# Minibinder mutations against a bleomycin resistance protein

The target is a bleomycin resistance protein from an unclassified Curtobacterium.

Target sequence: MTSFLDGATAGRYRAEDTVRTAPGGPVSDDEPKLDDVARQRVVPILRVFDHELAQRFYCDHLGFTWQWEHRFEPDLPVYAQVVRDGAVLHLSEHHGDATPGGAVMIVVPDVQALHDDLIAQHHPNSRPGLSDDAWGRTMTVTDPFGNRLVFWQRS

Starting binder sequence: NDASEEEREELRRLYDEFLRIGKEKLLENFSEDAFERFGEFQIAADAAYESGNPEQLREVIEELRRQ

Here is the predicted structure of the unmutated complex.
């Protein structure tokens, strides 16, 4: 199947579909987090080509929580929801769900604190820069798949 | 591109191999500098894939392996 979205809109989730709350962790019946999704009017879908790299970047490095993932079969592409401080993203290994190299802007209350947390992780070749302008302060990071995340502290 | 079905199948296998090697290297060096370098390889791999030229894609893979 080339698209999670085509399967979902056709109403064709089947009992054998696999849904997990976290890779390698306990499976939870409490998926997805409705309050987070209901509050965010737009959920960006970003293309990833490998869910292990995505987990390492989004979860281990940036502090997102891998809330749930879906596969039509155990060896098929992953579609996942990740969340950080109420910002919800979908990550898809499905070729048909998104074009590679997407970009999102994520409003955060304190971009300096996020920057300091990333620096404290002791990544020897990563020093994300802060940029100031009339609309606020931003920090841009690039994921392993060419997607750009712009964390934005407004005025 | 006028690539035969046999060449298209070979291109798909090579592109999957390219991504697999890239994943291994990015896991070994998980940094934005490595992501940018891999991005340069990905541009070359995509160009080879779109041209329908398996030899060009094999060359990209060989150079990636040497990194």
């Amino acid at each position: 199947m080339t698209s999670f979205l085509d399967g979902a809109t056709a109403g064709r989730y089947r009992a054998e579909d696999t849904v997990r709350t976290a890779p390698g962790g306990p499976v939870s019946d409490d998926e997805p987090k409705l309050d987070d999704v209901a509050r965010q009017r737009v959920v960006p879908i970003l293309r990833v080509f490998d869910h292990e790299l995505a987990q390492r970047f989004y979860c281990d490095h940036l502090g997102f929580t891998w809330q749930w993932e879906h596969r039509f079969e155990p060896d098929l592409p992953v579609y996942a929801q990740v969340v950080r401080d109420g910002a919800v993203l979908h990550l898809s290994e499905h070729h048909g769900d998104a074009t590679p190299g997407g970009a999102v802007m994520i409003v955060v209350p304190d971009v300096q604190a996020l920057h300091d947390d990333l620096i404290a992780q002791h990544h020897p070749n990563s020093r994300p820069g802060l940029s100031d302008d009339a609309w606020g302060r931003t920090m841009t990071v690039t994921d392993p798949f060419g997607n750009r995340l712009v964390f934005w502290q407004r005025s | 591109n006028d690539a035969s079905e046999e060449e298209r199948e070979e291109l798909r296998r090579l592109y999957d191999e390219f991504l697999r090697i890239g994943k291994e290297k990015l896991l070994e060096n998980f940094s934005e500098d490595a992501f940018e370098r891999f991005g340069e390889f990905q541009i070359a791999a995509d160009a080879a894939y779109e041209s329908g030229n398996p030899e060009q894609l094999r060359e990209v893979i060989e150079e990636l392996r040497r990194q």

All structures here are computed models of the target with its binder, and the binding outcomes drawn from them are predictions, not measurements.

## 1. E32W/F35L

Both mutations fall in helix 2 of the starting binder, where E32 hydrogen-bonds to the backbone of target T142 and F35 rests against target F57, D143 and P144. The predicted consequence of E32W/F35L is greatly weakened binding. The model finds no reliable placement for the variant. Tryptophan may be too bulky and leucine too small, but their effects cannot be separated.

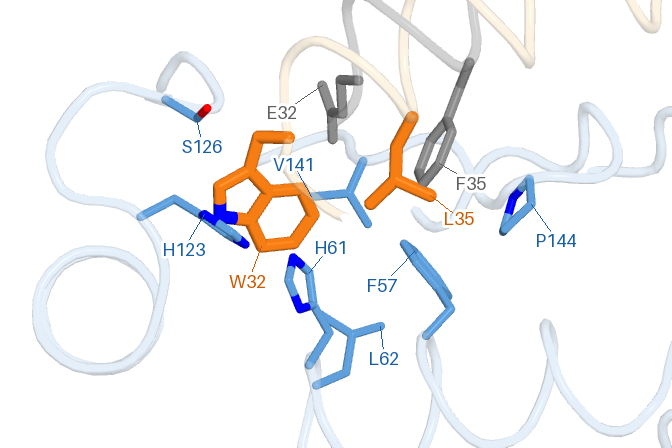
E32W/F35L near target F57, V141 and P144, with old side chains in gray, new ones in orange and target residues in blue. Here and below, any dashes link polar atoms that lie close in one sampled model; the text counts only contacts that most of the models share.

## 2. L26T/F35G

Binder L26, in helix 1, touches target L53, while binder F35 covers target F57, D143 and P144. In the prediction, L26T/F35G seems to hurt binding severely. No dependable complex emerges. Both mutations remove hydrophobic surface, and glycine also tends to destabilize helices, so either could be responsible.

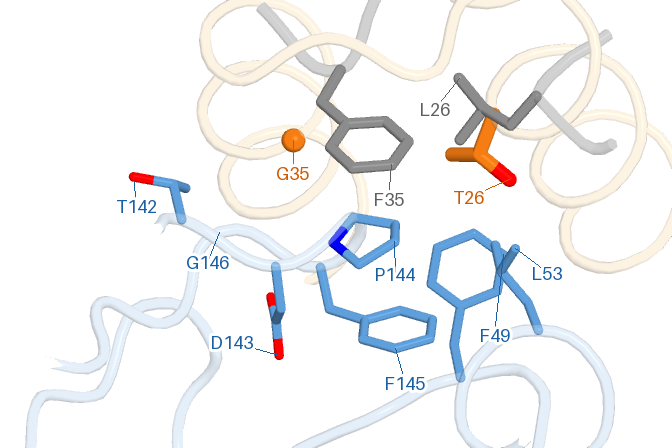
L26T/F35G with target F49, L53, D143 and P144.

## 3. F30P

Binder F30, in the loop between helices 1 and 2, lies against target R56, F57, H123 and P144 and forms a backbone hydrogen bond to H123. The complex bearing F30P is predicted to be looser than that of the current lead, still the starting binder. Its geometry is uncertain. Proline constrains the backbone, but the loss of the aromatic ring may be explanation enough.

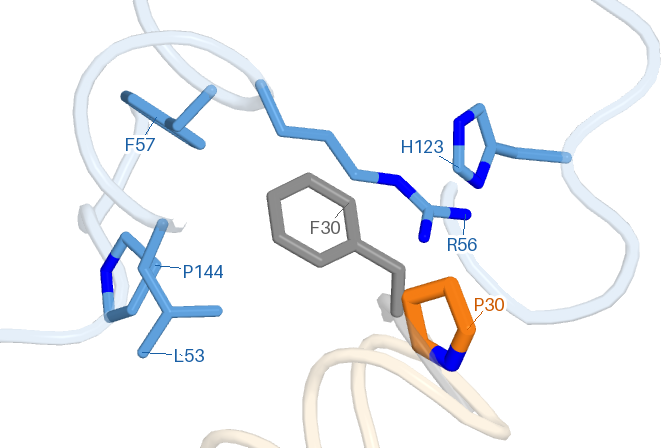
F30P, superimposed on the earlier design's pose, with target L53, R56, F57, H123 and P144.

## 4. N29S

Binder N29, in the same loop, only grazes target N125. The expected consequence of N29S is preserved binding, and the current lead stays. Serine makes no persistent contact with the target, suggesting that the original touch contributes little.

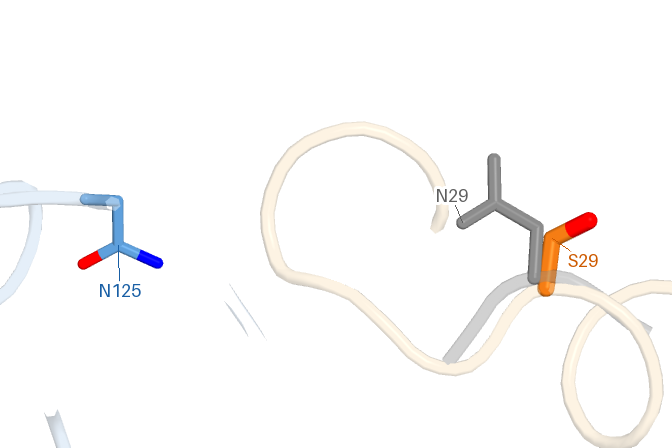
N29S beside target N125.

## 5. F30Q

Glutamine replaces the binder's loop phenylalanine, which contacts target R56, F57, H123 and P144. F30Q seems, by prediction, to hurt binding badly. The variant cannot be positioned with confidence. Glutamine leaves the backbone freer than proline does, which points to the missing ring as the shared problem: a polar amide is a poor cover for target F57 and P144.

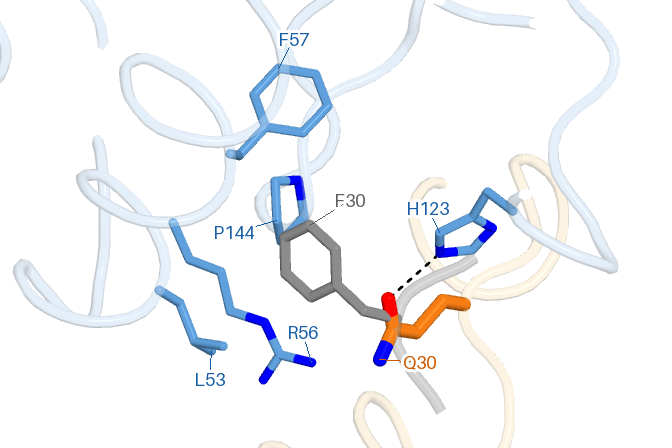
F30Q with target L53, R56, F57, H123 and P144.

## 6. F35N

This design alters only binder F35, the helix 2 residue that meets target F57, D143 and P144. The modeled complex with F35N is likely looser than with the current lead. No trustworthy binding mode is found. With no accompanying mutation, the result implicates position 35 itself, where a short polar side chain probably cannot replace a broad nonpolar face.

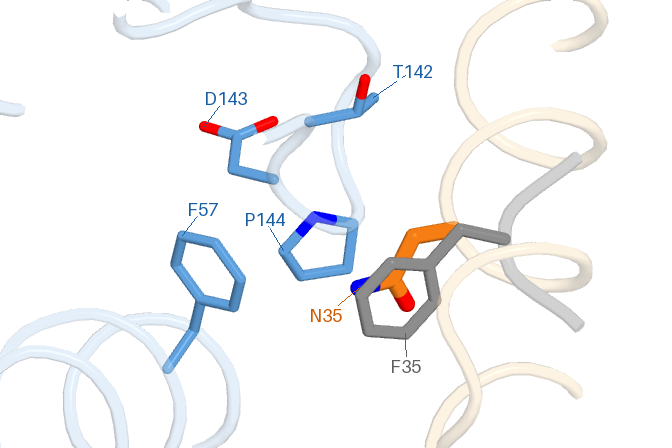
F35N with target F57, T142, D143 and P144.

## 7. K23W/S31T

Binder K23, in helix 1, lies along target D50, E52 and L53 and forms salt bridges with the acidic residues; binder S31, in the loop, brushes target N125. The computed consequence of K23W/S31T is much weaker binding. The model does not settle on an arrangement. Losing the positive charge is the more plausible cause, although S31T is not tested alone.

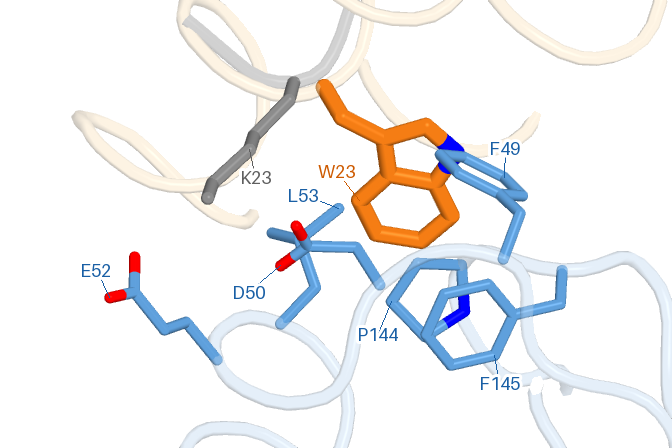
K23W, superimposed on the earlier design's pose, with target F49, D50, E52 and L53.

## 8. F30D

An acid takes the place of binder F30, whose ring sits among target R56, F57, H123 and P144. The prediction suggests that F30D hurts binding. D30 forms a salt bridge with target R56 but keeps none of the other contacts. An ion pair at this spot apparently does not repay the lost hydrophobic packing.

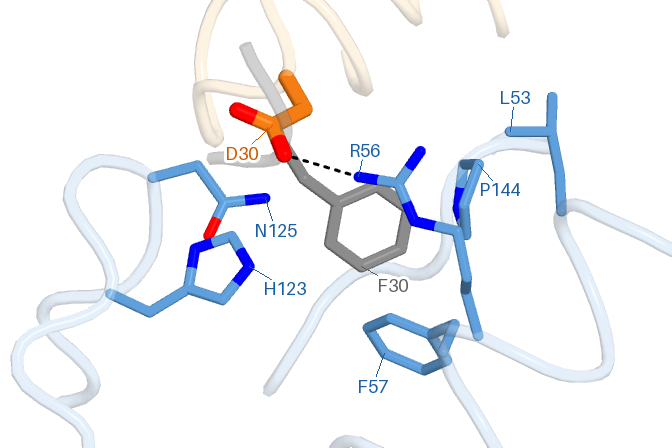
F30D with target R56, F57, H123 and P144.

## 9. K23G

Glycine removes the side chain of binder K23, which pairs with target D50 and E52 and touches L53. The complex bearing K23G is predicted to be far looser than with the current lead. Its structure is not reliably defined. Both the very large and the very small replacement lack lysine's charge, consistent with a need for the salt bridges, though glycine may also weaken helix 1.

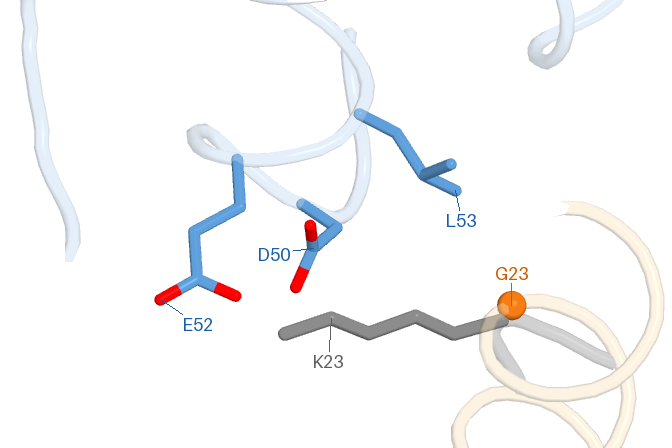
K23G, superimposed on the earlier design's pose, with target D50, E52 and L53.

## 10. E32Q

Binder E32, early in helix 2, hydrogen-bonds to the backbone of target T142. The predicted consequence of E32Q is strengthened binding, and this design becomes the current lead. Q32 retains the hydrogen bond and also settles against V141 and T142 in the target strand. Glutamine has glutamate's reach without its charge, so it is probably easier to bury there, and its amide can donate as well as accept hydrogen bonds.

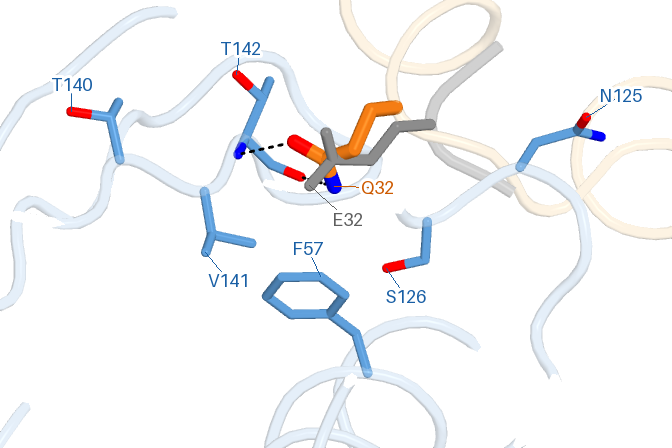
E32Q with target S126, V141 and T142.

## 11. L27V/F30D

In the current lead, binder L27 in helix 1 contacts target L53, and binder F30 contacts target R56, F57 and P144. As modeled, L27V/F30D seems to hurt binding. V27 only skims target L53 and R56, D30 again pairs with R56, and binder Q32 loses touch with target V141. F30D was unfavorable alone, so the result says little about the shorter valine.

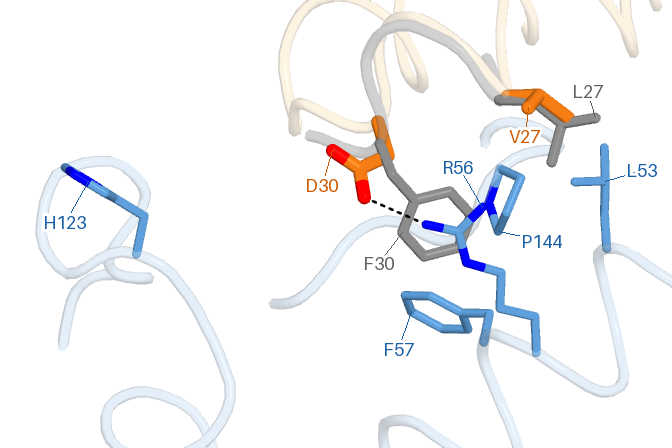
L27V/F30D with target L53, R56, F57 and P144.

## 12. F35L/E36D

In helix 2, binder F35 now spans target F57, T142, D143 and P144, while binder E36 touches and hydrogen-bonds to T142. The complex bearing F35L/E36D is expected to be much looser than with the current lead. L35 reaches only F57 and P144, and D36 keeps just the hydrogen bond.

Elsewhere, binder F30, S31 and Q32 lose packing with target P144, N125 and T142, respectively, while binder Y15, K23 and F30 gain it with target F49, E52 and H61. Shortening both side chains may unseat the binder from the region around T142, with neither mutation isolated as the cause.

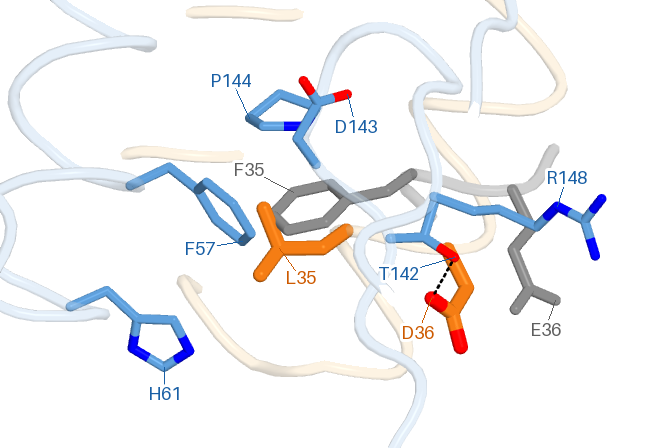
F35L/E36D with target F57, T142, D143 and P144.

## 13. Q42F/Y49F

Farther along helix 2, binder Q42 touches target P100, and binder Y49 has no lasting target contact. The predicted consequence of Q42F/Y49F is greatly strengthened binding. This design, which retains E32Q, becomes the current lead.

Binder F42 nestles among target R47, F49, P100 and F145, binder F49 meets target H95, and binder I43 gains contact with target P100 and G101. The ring at 42 plausibly fills a largely nonpolar site that glutamine left open, while removing the hydroxyl at 49 may ease the approach to the histidine. Neither mutation is tested alone, so the credit belongs to the pair.

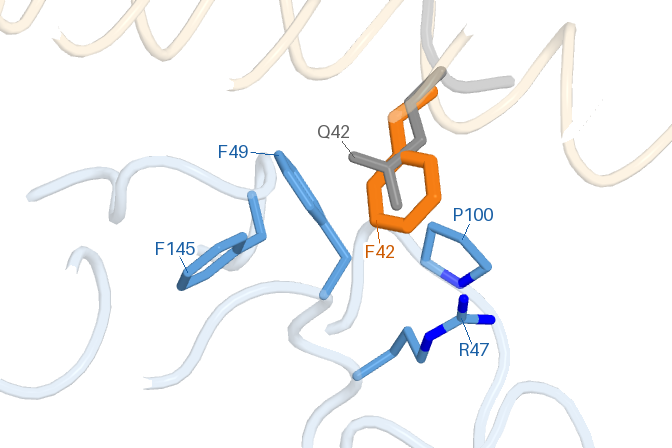
Q42F with target R47, F49, P100 and F145.

## 14. E9V/R37I

Binder E9 in helix 1 and R37 in helix 2 make no sustained contact with the target. E9V/R37I seems neutral for predicted binding and is not carried forward. Neither new residue engages the target, and added hydrophobicity presumably offers nothing without a surface to meet.

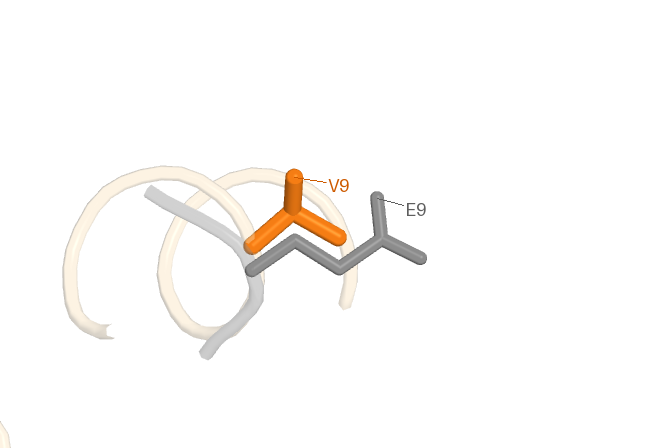
E9V, with no target residue close enough to be drawn.

## 15. L19M/K23V

In helix 1, binder L19 leans on target F49, and binder K23 touches target D50 and L53 while forming salt bridges with D50 and E52. The modeled complex with L19M/K23V is likely far looser than with the current lead. M19 still meets target F49, and V23 touches target F49 and D50, but the salt bridges are gone.

Binder L27 and F38 lose target L53 and F49, respectively, and binder F30 trades target P144 for H61 and H123. Given the K23G result, the missing lysine is the likelier cause, although methionine may contribute.

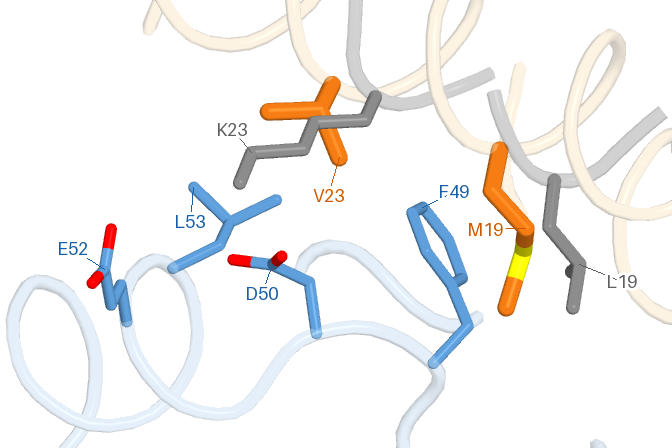
L19M/K23V with target F49, D50, E52 and L53.

## 16. F35N

F35N is now applied to the current lead, in which binder F35 contacts target F57, T142, D143 and P144. The computed consequence is weakened binding. N35 stays against T142, D143 and P144 and adds a hydrogen bond to the T142 backbone, but it no longer reaches F57. The polar bond apparently cannot make up for the ring. Leucine did reach F57 in design 12, so overall coverage of this patch may matter more than any one contact.

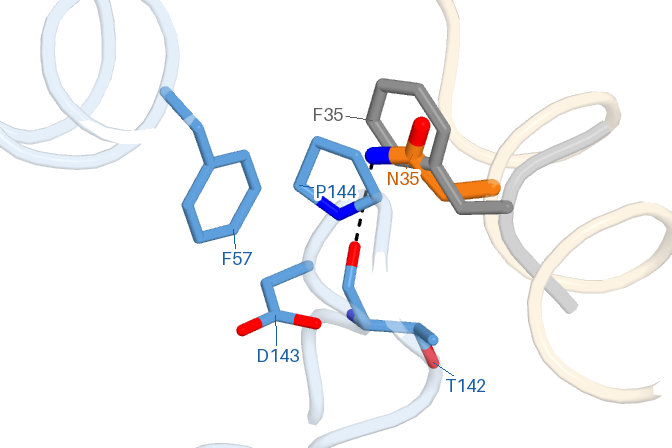
F35N with target F57, T142, D143 and P144.

## 17. I43Q

Binder I43, in helix 2, lies against the target loop at P100 and G101. In the prediction, I43Q seems to leave binding about the same, and the current lead keeps isoleucine. Q43 touches the same residues, suggesting that this position accepts either a polar or a nonpolar side chain of moderate size.

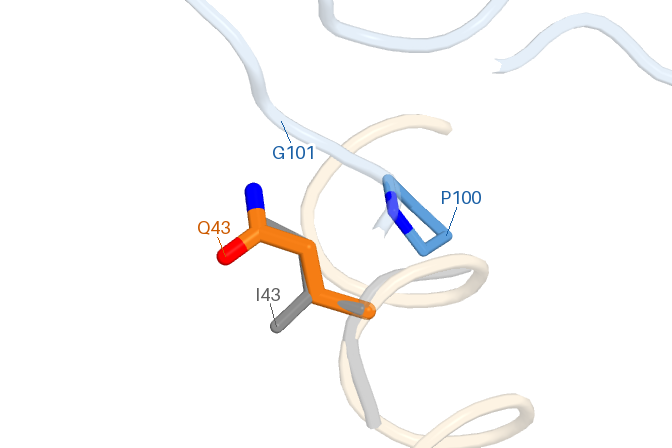
I43Q with target P100 and G101.

## 18. F30Q/F49I

Binder F30 in the loop contacts target L53, R56, F57 and P144, and binder F49 in helix 2 contacts target H95. The complex bearing F30Q/F49I is predicted to be looser than with the current lead. Q30 makes only glancing contact with target R56, H123, P124 and N125. I49 still meets H95, and binder F42 picks up target V48. As in design 5, losing the ring at 30 probably accounts for the decline; the effect of F49I is unresolved.

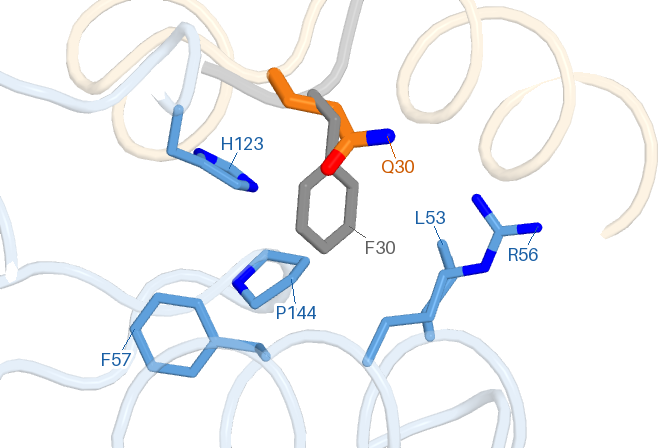
F30Q with target L53, R56, F57, H123 and P144.

## Final design and target preferences

The best binder is design 13, carrying E32Q/Q42F/Y49F, with a confidently modeled interface and much stronger predicted binding than the start.

Final binder sequence: NDASEEEREELRRLYDEFLRIGKEKLLENFSQDAFERFGEFFIAADAAFESGNPEQLREVIEELRRQ

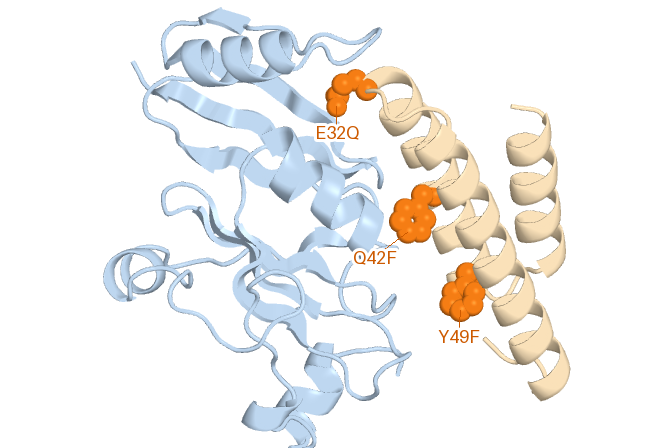
The final complex, with the target in pale blue, the binder in pale orange and side chains that differ from the start as orange spheres.

The predictions favor phenylalanine at binder positions 30 and 35, covering target F57 and P144, and lysine at 23, pairing with target D50 and E52. At 32 they prefer neutral glutamine to glutamate against the target strand at V141 and T142. They also favor phenylalanines at 42 and 49 together, the first among target R47, F49, P100 and F145 and the second beside target H95.

In the final model, binder L19, L26, L27 and F38 supply nonpolar contact across target F49 and L53. Binder Y15 and D46 make polar interactions with target R47, and binder E50 hydrogen-bonds to target H95, though none of these residues is tested individually.

Binder positions 9, 29, 37 and 43 tolerate the substitutions tried, with no predicted gain. The predictions argue against removing the positive charge at 23 or placing smaller or polar residues at 30 and 35, even when the replacement forms a new salt bridge or hydrogen bond.